The target is large ribosomal subunit protein uL14 from Elusimicrobium minutum.

Target sequence: MIQLRSIINVADNSGARKVQCFKVRGGHHRDIATLGDVIMCSVRDAIPTSSIKKGDVVRAVVVRVAREKRRKDGSYIRFDENAVCIINENGEPKGTRVFGPIARELRDKNFLKIISLAPEVI

Starting antibody Fv, numbered sequentially along each chain: VH: QVQLVQSGAEVKKPGASVKVSCKASGYIFRMYNMHWVRQAPGQGLEWMGRILPSNGDTKYAPRLQDRVTMTRDTSTSTVYMELSSLRSEDTAVYYCARYETLDQRDFYWGQGTTVTVSS VL: DVVMTQSPLSLPVTLGQPASISCKSSQSLILADGSITLNWFQQRPGQSPRRLIYEVSNRDSGVPDRFSGSGSGTDFTLKISRVEAEDVGVYYCMQGLDGRLTFGQGTRLEIK

This is the structural model for those sequences.
Amino acid sequence: MIQLRSIINVADNSGARKVQCFKVRGGHHRDIATLGDVIMCSVRDAIPTSSIKKGDVVRAVVVRVAREKRRKDGSYIRFDENAVCIINENGEPKGTRVFGPIARELRDKNFLKIISLAPEVI
Amino acid sequence: QVQLVQSGAEVKKPGASVKVSCKASGYIFRMYNMHWVRQAPGQGLEWMGRILPSNGDTKYAPRLQDRVTMTRDTSTSTVYMELSSLRSEDTAVYYCARYETLDQRDFYWGQGTTVTVSS
Amino acid sequence: DVVMTQSPLSLPVTLGQPASISCKSSQSLILADGSITLNWFQQRPGQSPRRLIYEVSNRDSGVPDRFSGSGSGTDFTLKISRVEAEDVGVYYCMQGLDGRLTFGQGTRLEIK
């Protein structure tokens, strides 16, 4: 689970490397984000030549969580890290590549383009 | 509580410019897009553009893009909309609004600013 | 640009009767997360516009339940189950693709 103020790795080639969560979408007073949730972030680290700069406000979707999440079939999923992909105002990925595996839950949330860019969906 | 407080009414001559301000409070200013919408007397609502205060990024309506400039001052939590080369058809009430396409639940208007362009 | 077309533009209604306003977009309003960026606004005479409905069918706080929204893709409807005197005004649909807002022309609701 990702909480407000969490610093999270970026799993795409958008140019942002690390972001800090300051809002979880989907209602007032939400403090916790999980797989497939959209969050608003500030950029904490970026590639120096990127159009995305440190301090920018970006939108992101949670693609990996380090804490176990129970699935409807009773199985559990956990990753080695928390990770996000950067998205535009319509929810489409800004990057053209996704690094590492992402959660199947993104398909349930209609992030089909991100699914197509990932090397593995688990 | 979220509040958007706009500057007072303006009367201008054709060819002049106007700069309307919108001061935000009750939320983290730099994090949310601010839109500008106007309404001429007896007419519908027209989107003029929006600015993201964190980096000053703007998008403008194509019909207005050569005359409108949006800026912000993060130290005072204020956005500005400047419209140049004023014409009589620019007479309208101008509103600022906070809205995010991917977070549609929240919507806030300013109180509106009347701009009158007359010879 | 996304074009929003409302019909009818003028809607005279008898008090207590239902009213229905249509809004059609020139392209799909479905966002990548499956949500739909369609809003309805009401403007009473002499007042600023207020939002009634977001995401097609969700009423804003304080909006009476006689207002309902429906639709999908490109075709949307605002319904008022029983029109009251305070419902007089102009109704606008709005979309927000790419962070660019576009409004319908407006529908003027009047009591006949």

Every structure and every effect on binding here is a prediction model's plausible guess, and none has been measured.

The first variant pairs heavy-chain R30D with light-chain D98K. In the starting design, Arg30 hydrogen-bonds to the backbone of target Gly55, and Asp98 holds target Asn90 through both backbone and side chain. The pair is predicted to be severely damaging. The model can no longer place the antibody with confidence, so there are no new contacts to interpret, and either charge reversal could be responsible.

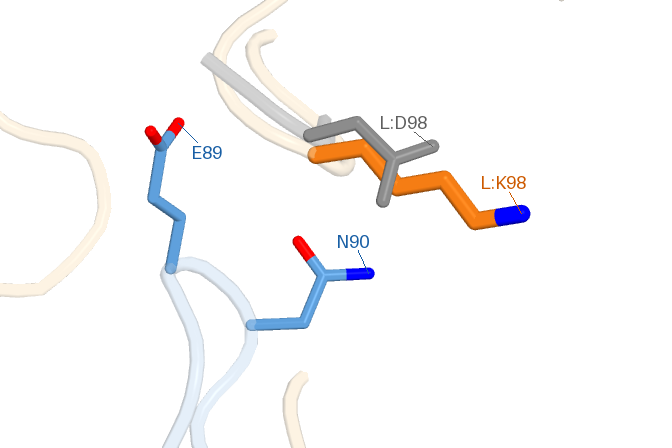
Light-chain D98K beside target Glu89 and Asn90, with the old side chain in gray, the new one in orange and target residues in blue. Dashes in these pictures mark polar contacts in a single prediction; a bond that most other predictions lack is treated as absent in the text.

Next come heavy-chain T101I, at a threonine that grazes target Glu89 and Asn90, and light-chain D98N, at the aspartate bonded to Asn90. Together they are predicted to be damaging. Asn98 keeps the hydrogen bonds, while Ile101 rests against Glu89 and heavy-chain Leu102 loses touch with Asn90. A greasy side chain may be a poor neighbor for that carboxylate, though this variant cannot separate the swaps.

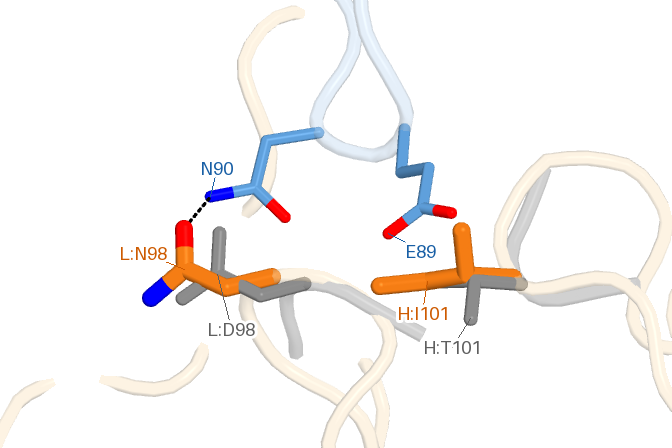
Light-chain D98N and heavy-chain T101I with target Glu89 and Asn90.

Heavy-chain R30K alters the arginine bonded to target Gly55. With it comes light-chain A32S, where the alanine shares a backbone hydrogen bond with target Asn90 and lies against Gly91 and Glu92. The predicted effect is damaging. Ser32 keeps those contacts and adds a bond to the Asn90 backbone, while Lys30 lets go of Gly55 and only brushes target Val57. This exchange of bonds does not clearly explain the decline.

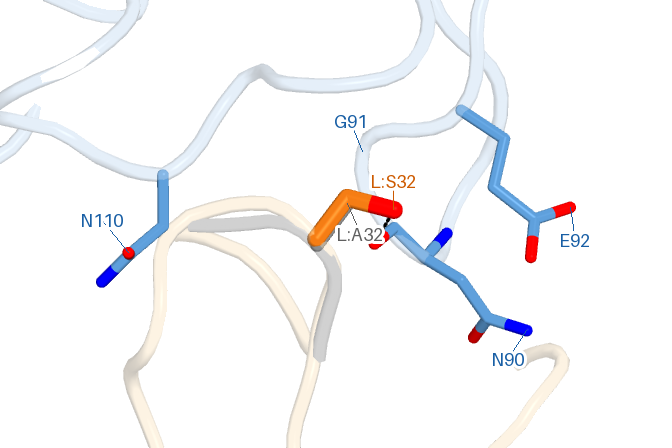
Light-chain A32S among target Asn90, Gly91, Glu92 and Asn110.

Four heavy-chain swaps arrive together: M31V, R50H, K59N and D106Q. Met31 leans on target Phe22, Arg50 and Lys59 form salt bridges with target Glu89, and Asp106 forms one with target Lys23. The model predicts a damaging change. Val31 still meets Phe22, but all three salt bridges vanish, and new hydrogen bonds from heavy-chain Tyr32 and Asn33 probably cannot replace that charge pairing.

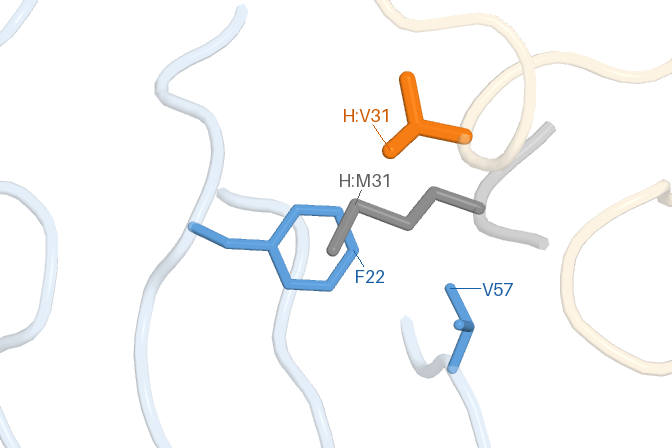
Heavy-chain M31V near target Phe22 and Val57.

Heavy-chain M31H, on its own, replaces the methionine lying against target Phe22. This swap is predicted to be advantageous, and the variant becomes the incumbent. His31 stays on Phe22, where a flat ring may suit the aromatic surface better than a flexible chain. The benefit could also be indirect: light-chain Ser35 and Glu55 now engage target Arg25, and heavy-chain Leu102 reaches target Arg59.

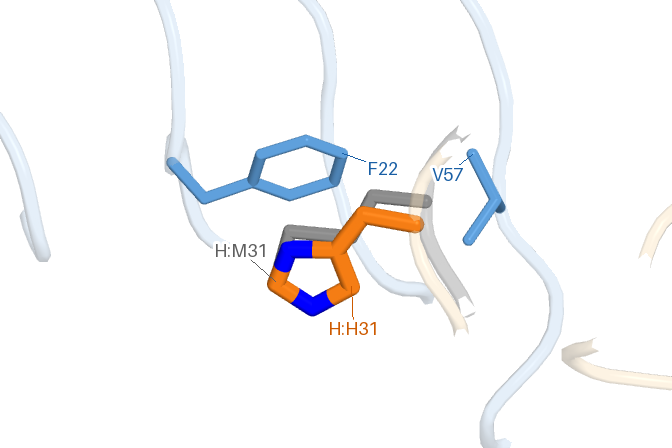
Heavy-chain M31H with target Phe22 and Val57.

On that background, A32G and S35K change the first light-chain binding loop. Ala32 contacts target Asn90, Gly91 and Glu92, and Ser35 hydrogen-bonds to target Arg25. The pair comes out as advantageous in the prediction, so both swaps join His31 in the incumbent. Gly32 keeps only the backbone bond to Asn90, Lys35 lies against Arg25 despite their like charges, and light-chain Glu55 loses its salt bridge. These contacts offer no obvious reason for the gain, although glycine may let the loop settle more comfortably.

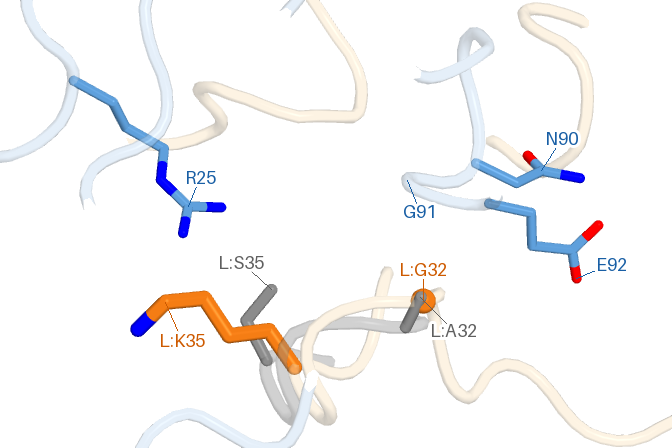
Light-chain A32G and S35K with target Arg25, Asn90, Gly91 and Glu92.

The next variant combines heavy-chain K59H and L102K with light-chain D33W and G99R. Lys59 and the Gly99 backbone engage target Glu89, while Asp33 pairs with target Arg25 and touches Phe111. Leu102, in the third heavy-chain loop, bonds to Arg25 through its backbone and nestles among target Arg59, Ile87, Glu89, Asn90 and Gly91. The set is predicted to be very damaging, and no reliable binding arrangement emerges. Putting a charge in the leucine's snug site is one plausible cause among several.

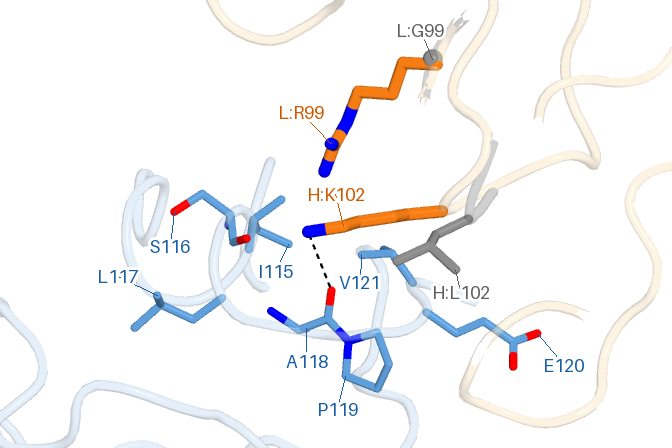
Heavy-chain L102K and light-chain G99R with target Ile115 through Val121, the old binder overlaid on the new pose.

Heavy-chain H31L and D106E are tried with light-chain G32A and D98N. His31 touches target Phe22, Asp106 pairs with target Lys23, and both light-chain residues bond to target Asn90. The prediction is strongly damaging. Yet all those contacts survive, with Leu31 also reaching target Val57 and Ala32 adding target Gly91, Glu92 and Phe111. Undoing two swaps from the incumbent may matter, as may the loss of heavy-chain Tyr32 from target Met40 and of heavy-chain Leu102 from target Ile87.

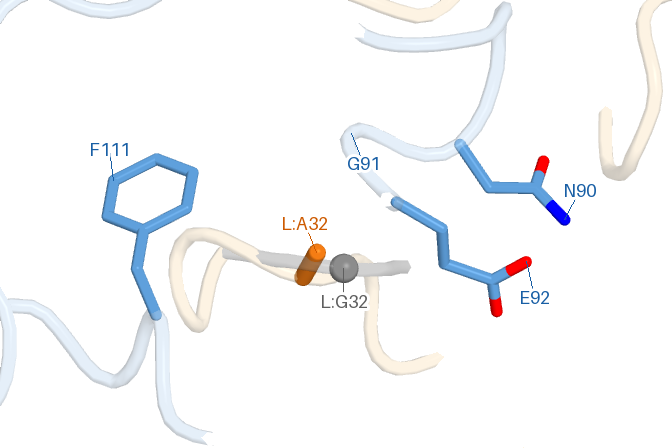
Light-chain G32A beside target Asn90, Gly91, Glu92 and Phe111.

Another variant carries heavy-chain R30Q, S54I and K59N plus light-chain G34D. Arg30 and Lys59 engage target Gly55 and Glu89 respectively, while Ser54 skims target Val57 and Gly34 skims target Asn110. These swaps are predicted to be tolerated, and the incumbent stays. Gln30 and Asn59 disengage, but Ile54 finds target Phe22, Asp34 settles against Asn110, and heavy-chain Gly26 and Tyr27 bond to target His28. Gains and losses may simply cancel.

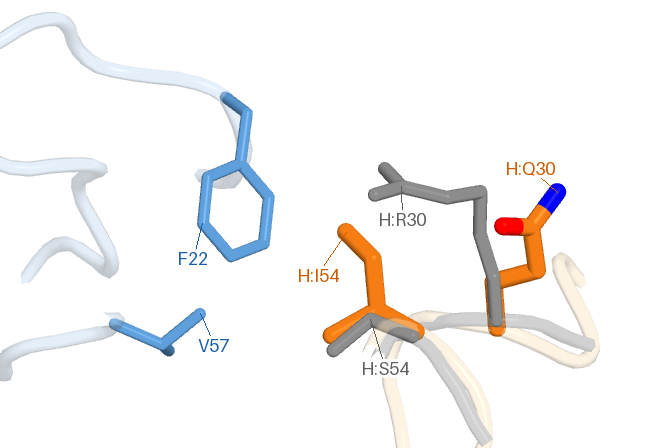
Heavy-chain S54I and R30Q with target Phe22 and Val57, the old binder overlaid on the new pose.

Heavy-chain Y32V, R98Q and D103Y then accompany light-chain D98Y. All three heavy-chain residues sit by target Lys23: Tyr32 touches it and Met40, Arg98 brings a like charge near it, and Asp103 pairs with it while touching Arg25. Light-chain Asp98 bonds to target Asn90. Predicted binding is essentially unchanged. Tyr103 bonds to the backbone of target Gly26, and light-chain Tyr98 keeps the backbone bond to Asn90. Reduced repulsion and new bonds from heavy-chain Tyr27 to target His28 and His29 may offset the lost salt bridge.

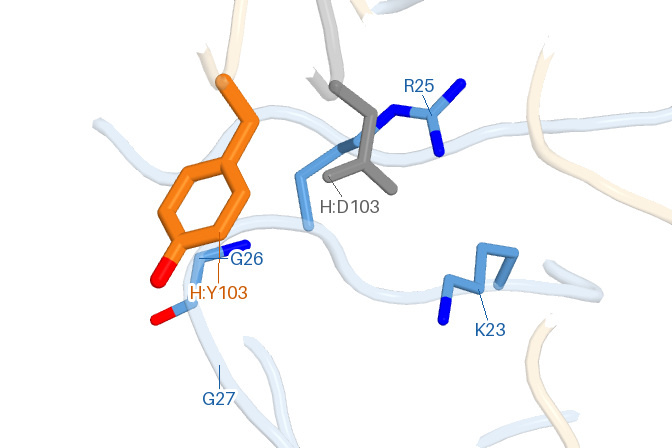
Heavy-chain D103Y with target Lys23, Arg25, Gly26 and Gly27.

Light-chain D98N now appears alone, removing the charge from a residue bonded to target Asn90. It is predicted to be tolerated, without displacing the incumbent. Asn98 makes the same hydrogen bonds, so the charge seems dispensable. That casts suspicion on heavy-chain T101I in the earlier pairing, although the background has since changed.

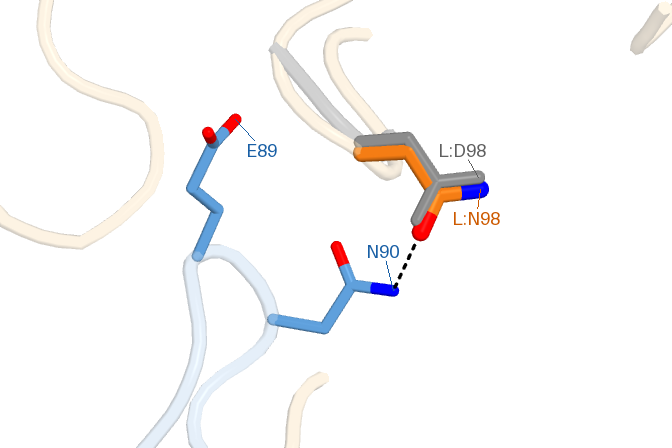
Light-chain D98N next to target Glu89 and Asn90.

Heavy-chain D106E lengthens an acid that forms a salt bridge with target Lys23. The model expects a neutral result. Glu106 has no lasting contact with the target, while heavy-chain His31 gains contacts with target Lys23 and Arg25, and heavy-chain Tyr32 loses Lys23 and Met40. The interface appears able to rearrange around this swap at little net cost.

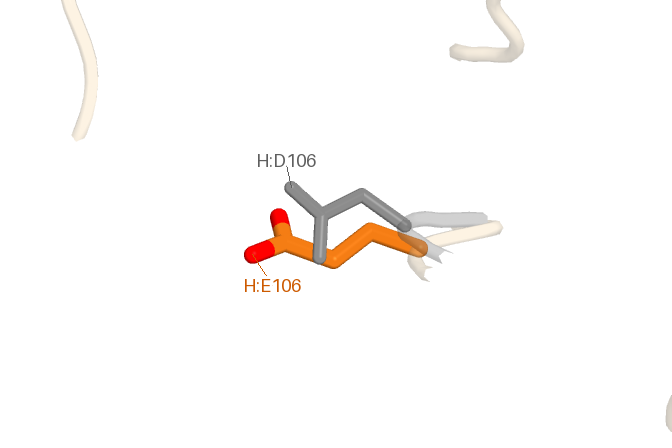
Heavy-chain D106E with the old binder overlaid on the new pose and no target residue near enough to draw.

Heavy-chain R30H and T101N change the arginine bonded to target Gly55 and the threonine grazing target Glu89. This pair is predicted to be tolerated and is not carried forward. His30 only brushes target Phe22 and Val57, while Asn101 hydrogen-bonds to target Asn90 and heavy-chain Asn33 to Glu89. A small polar residue seems acceptable beside this polar loop.

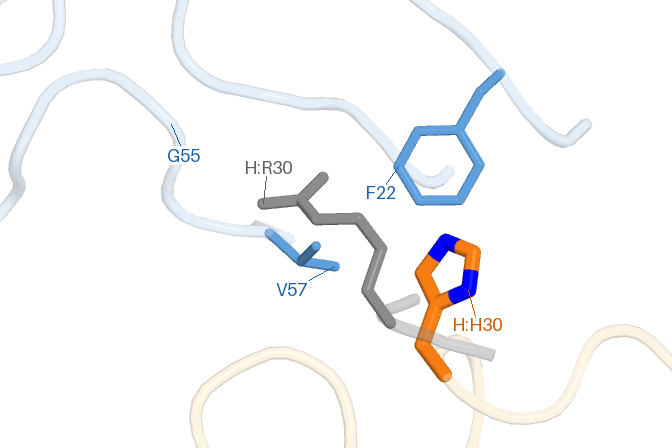
Heavy-chain R30H near target Phe22, Gly55 and Val57.

Heavy-chain R30N replaces the same arginine, the partner of target Gly55, with no accompanying swap. The prediction hardly moves. Asn30 gives up the bond and merely skims target Val57, while light-chain Glu55 regains its salt bridge with target Arg25. The Gly55 bond therefore looks optional in this incumbent.

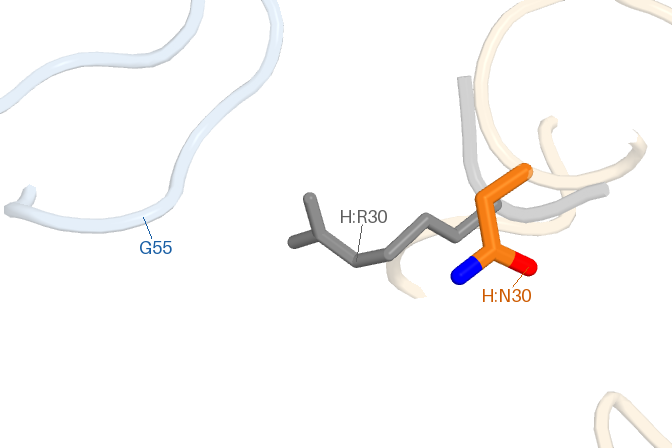
Heavy-chain R30N beside target Gly55.

Heavy-chain N33D, at a residue just within reach of target Arg59 and Glu89, comes with light-chain D98N at the contact with target Asn90. The combination is predicted to be tolerated, leaving the incumbent in place. Asn98 again keeps its bonds. Asp33 forms a salt bridge with Arg59 but also sits near the negative Glu89, so attraction and repulsion may balance.

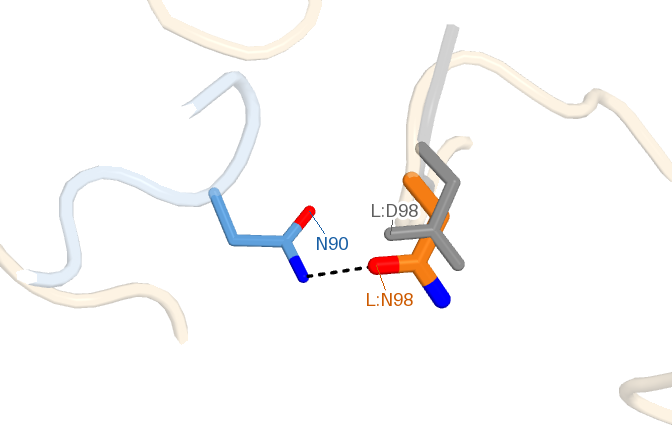
Light-chain D98N with target Asn90.

Heavy-chain L102R and R105T both fall in the third loop. Leu102 fills the site bounded by target Arg59, Ile87 and Glu89 through Gly91, whereas Arg105 only grazes target Gly26 and Gly27. A severely damaging effect is predicted, with no trustworthy placement of the antibody. Both variants that put a long, positive side chain at 102 end this way, which suggests that the leucine matters, though neither changes it alone.

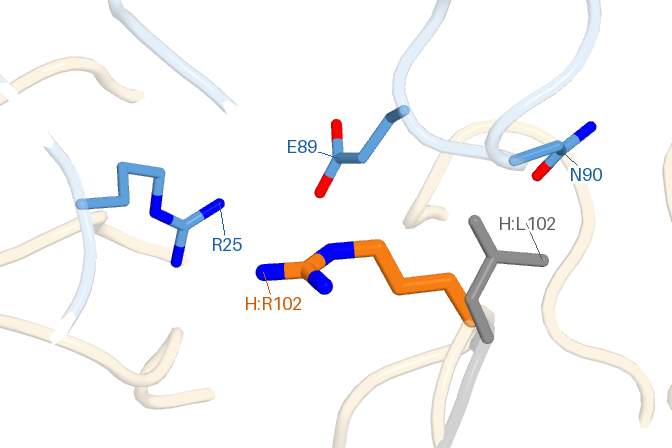
Heavy-chain L102R with target Arg25, Glu89 and Asn90, the old binder overlaid on the new pose.

Heavy-chain L52K, R105E and D106E are combined with light-chain V56A. Leu52 brushes target Val57, Arg105 brushes target Gly26 and Gly27, Asp106 pairs with target Lys23, and Val56 makes no consistent contact. The variant is predicted to be advantageous, and all four swaps enter the incumbent. Lys52 forms a salt bridge with target Glu89, and Glu106 holds Lys23 while reaching target His28. Glu105 remains peripheral, and Ala56 stays out of contact. Better charge matching is a likely reason, with a base added near Glu89 and an acid near the target's basic patch. Since D106E alone is neutral, the gain seems to need at least one of its companions.

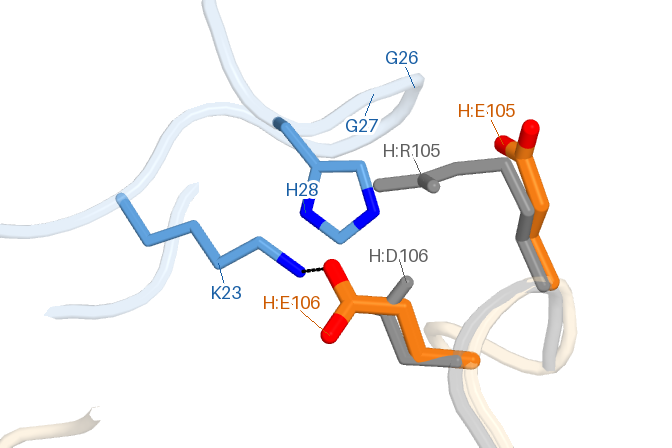
Heavy-chain R105E and D106E with target Lys23, Gly26, Gly27 and His28.

Heavy-chain H31I, Y32E and N55Y are joined by light-chain K35Q. His31 rests on target Phe22, Tyr32 on target Lys23 and Met40, and Lys35 on target Arg25, while Asn55 grazes target Asp56. The model predicts the set to be highly damaging. Locally it looks attractive: Ile31 spans Phe22, Lys23 and Met40, Glu32 pairs with Lys23 and Arg25, and Tyr55 meets target Val57. However, Gln35 disengages, heavy-chain Lys52 loses target Glu89, and heavy-chain Leu102 loses its backbone bond to Arg25. The new contacts may pull the antibody away from a better overall fit.

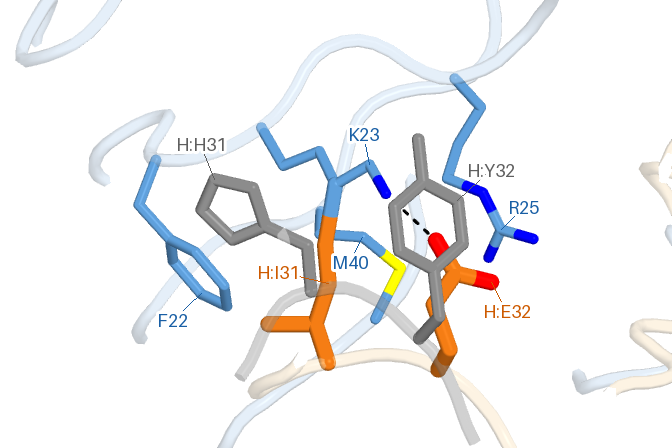
Heavy-chain H31I and Y32E with target Phe22, Lys23, Arg25 and Met40, the old binder overlaid on the new pose.

The best design overall carries heavy-chain M31H, L52K, R105E and D106E with light-chain A32G, S35K and V56A. It is predicted to be far better than the start, and its interface is modelled with confidence.

Final sequence: VH: QVQLVQSGAEVKKPGASVKVSCKASGYIFRHYNMHWVRQAPGQGLEWMGRIKPSNGDTKYAPRLQDRVTMTRDTSTSTVYMELSSLRSEDTAVYYCARYETLDQEEFYWGQGTTVTVSS VL: DVVMTQSPLSLPVTLGQPASISCKSSQSLILGDGKITLNWFQQRPGQSPRRLIYEASNRDSGVPDRFSGSGSGTDFTLKISRVEAEDVGVYYCMQGLDGRLTFGQGTRLEIK

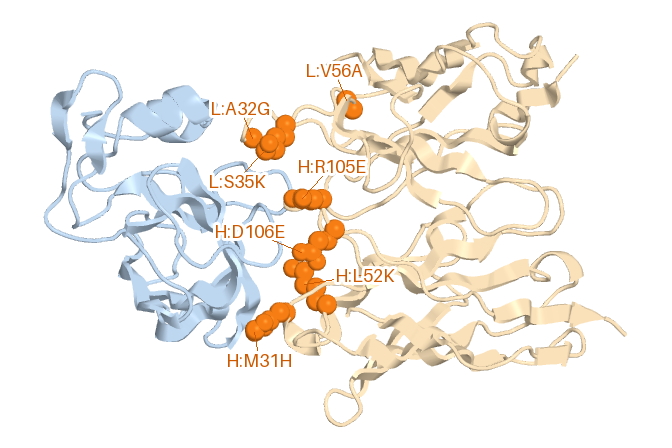
The whole final complex, with the target in pale blue, the binder in pale orange and side chains that differ from the start as orange spheres.

The predictions favor a binder that matches two oppositely charged areas of uL14. Target Glu89 takes positive partners, here heavy-chain Arg50 and Lys52. Target Lys23, Arg25 and Arg59 take acids, supplied by heavy-chain Glu100, Asp103 and Glu106 and light-chain Asp33. Between these areas sits the hydrophobic heavy-chain Leu102. Against target Phe22, histidine is favored over methionine at heavy-chain 31, the only gain traced to a single swap, and the neighboring Tyr32 covers target Lys23 and Met40. The light chain holds target Glu89 and Asn90 largely through backbone bonds from Gly32, Asp98 and Gly99.

There is predicted latitude at heavy-chain 30 and light-chain 98, which each accept asparagine, though reversing both charges together is very damaging. The predictions also argue against a positive charge at heavy-chain 102, a bulky hydrophobic residue at heavy-chain 101, and removing several salt bridges at once, with the caution that each lesson comes from combined swaps. Extra contacts alone are a poor guide: the favored designs keep heavy-chain Leu102 seated and the charges around it paired.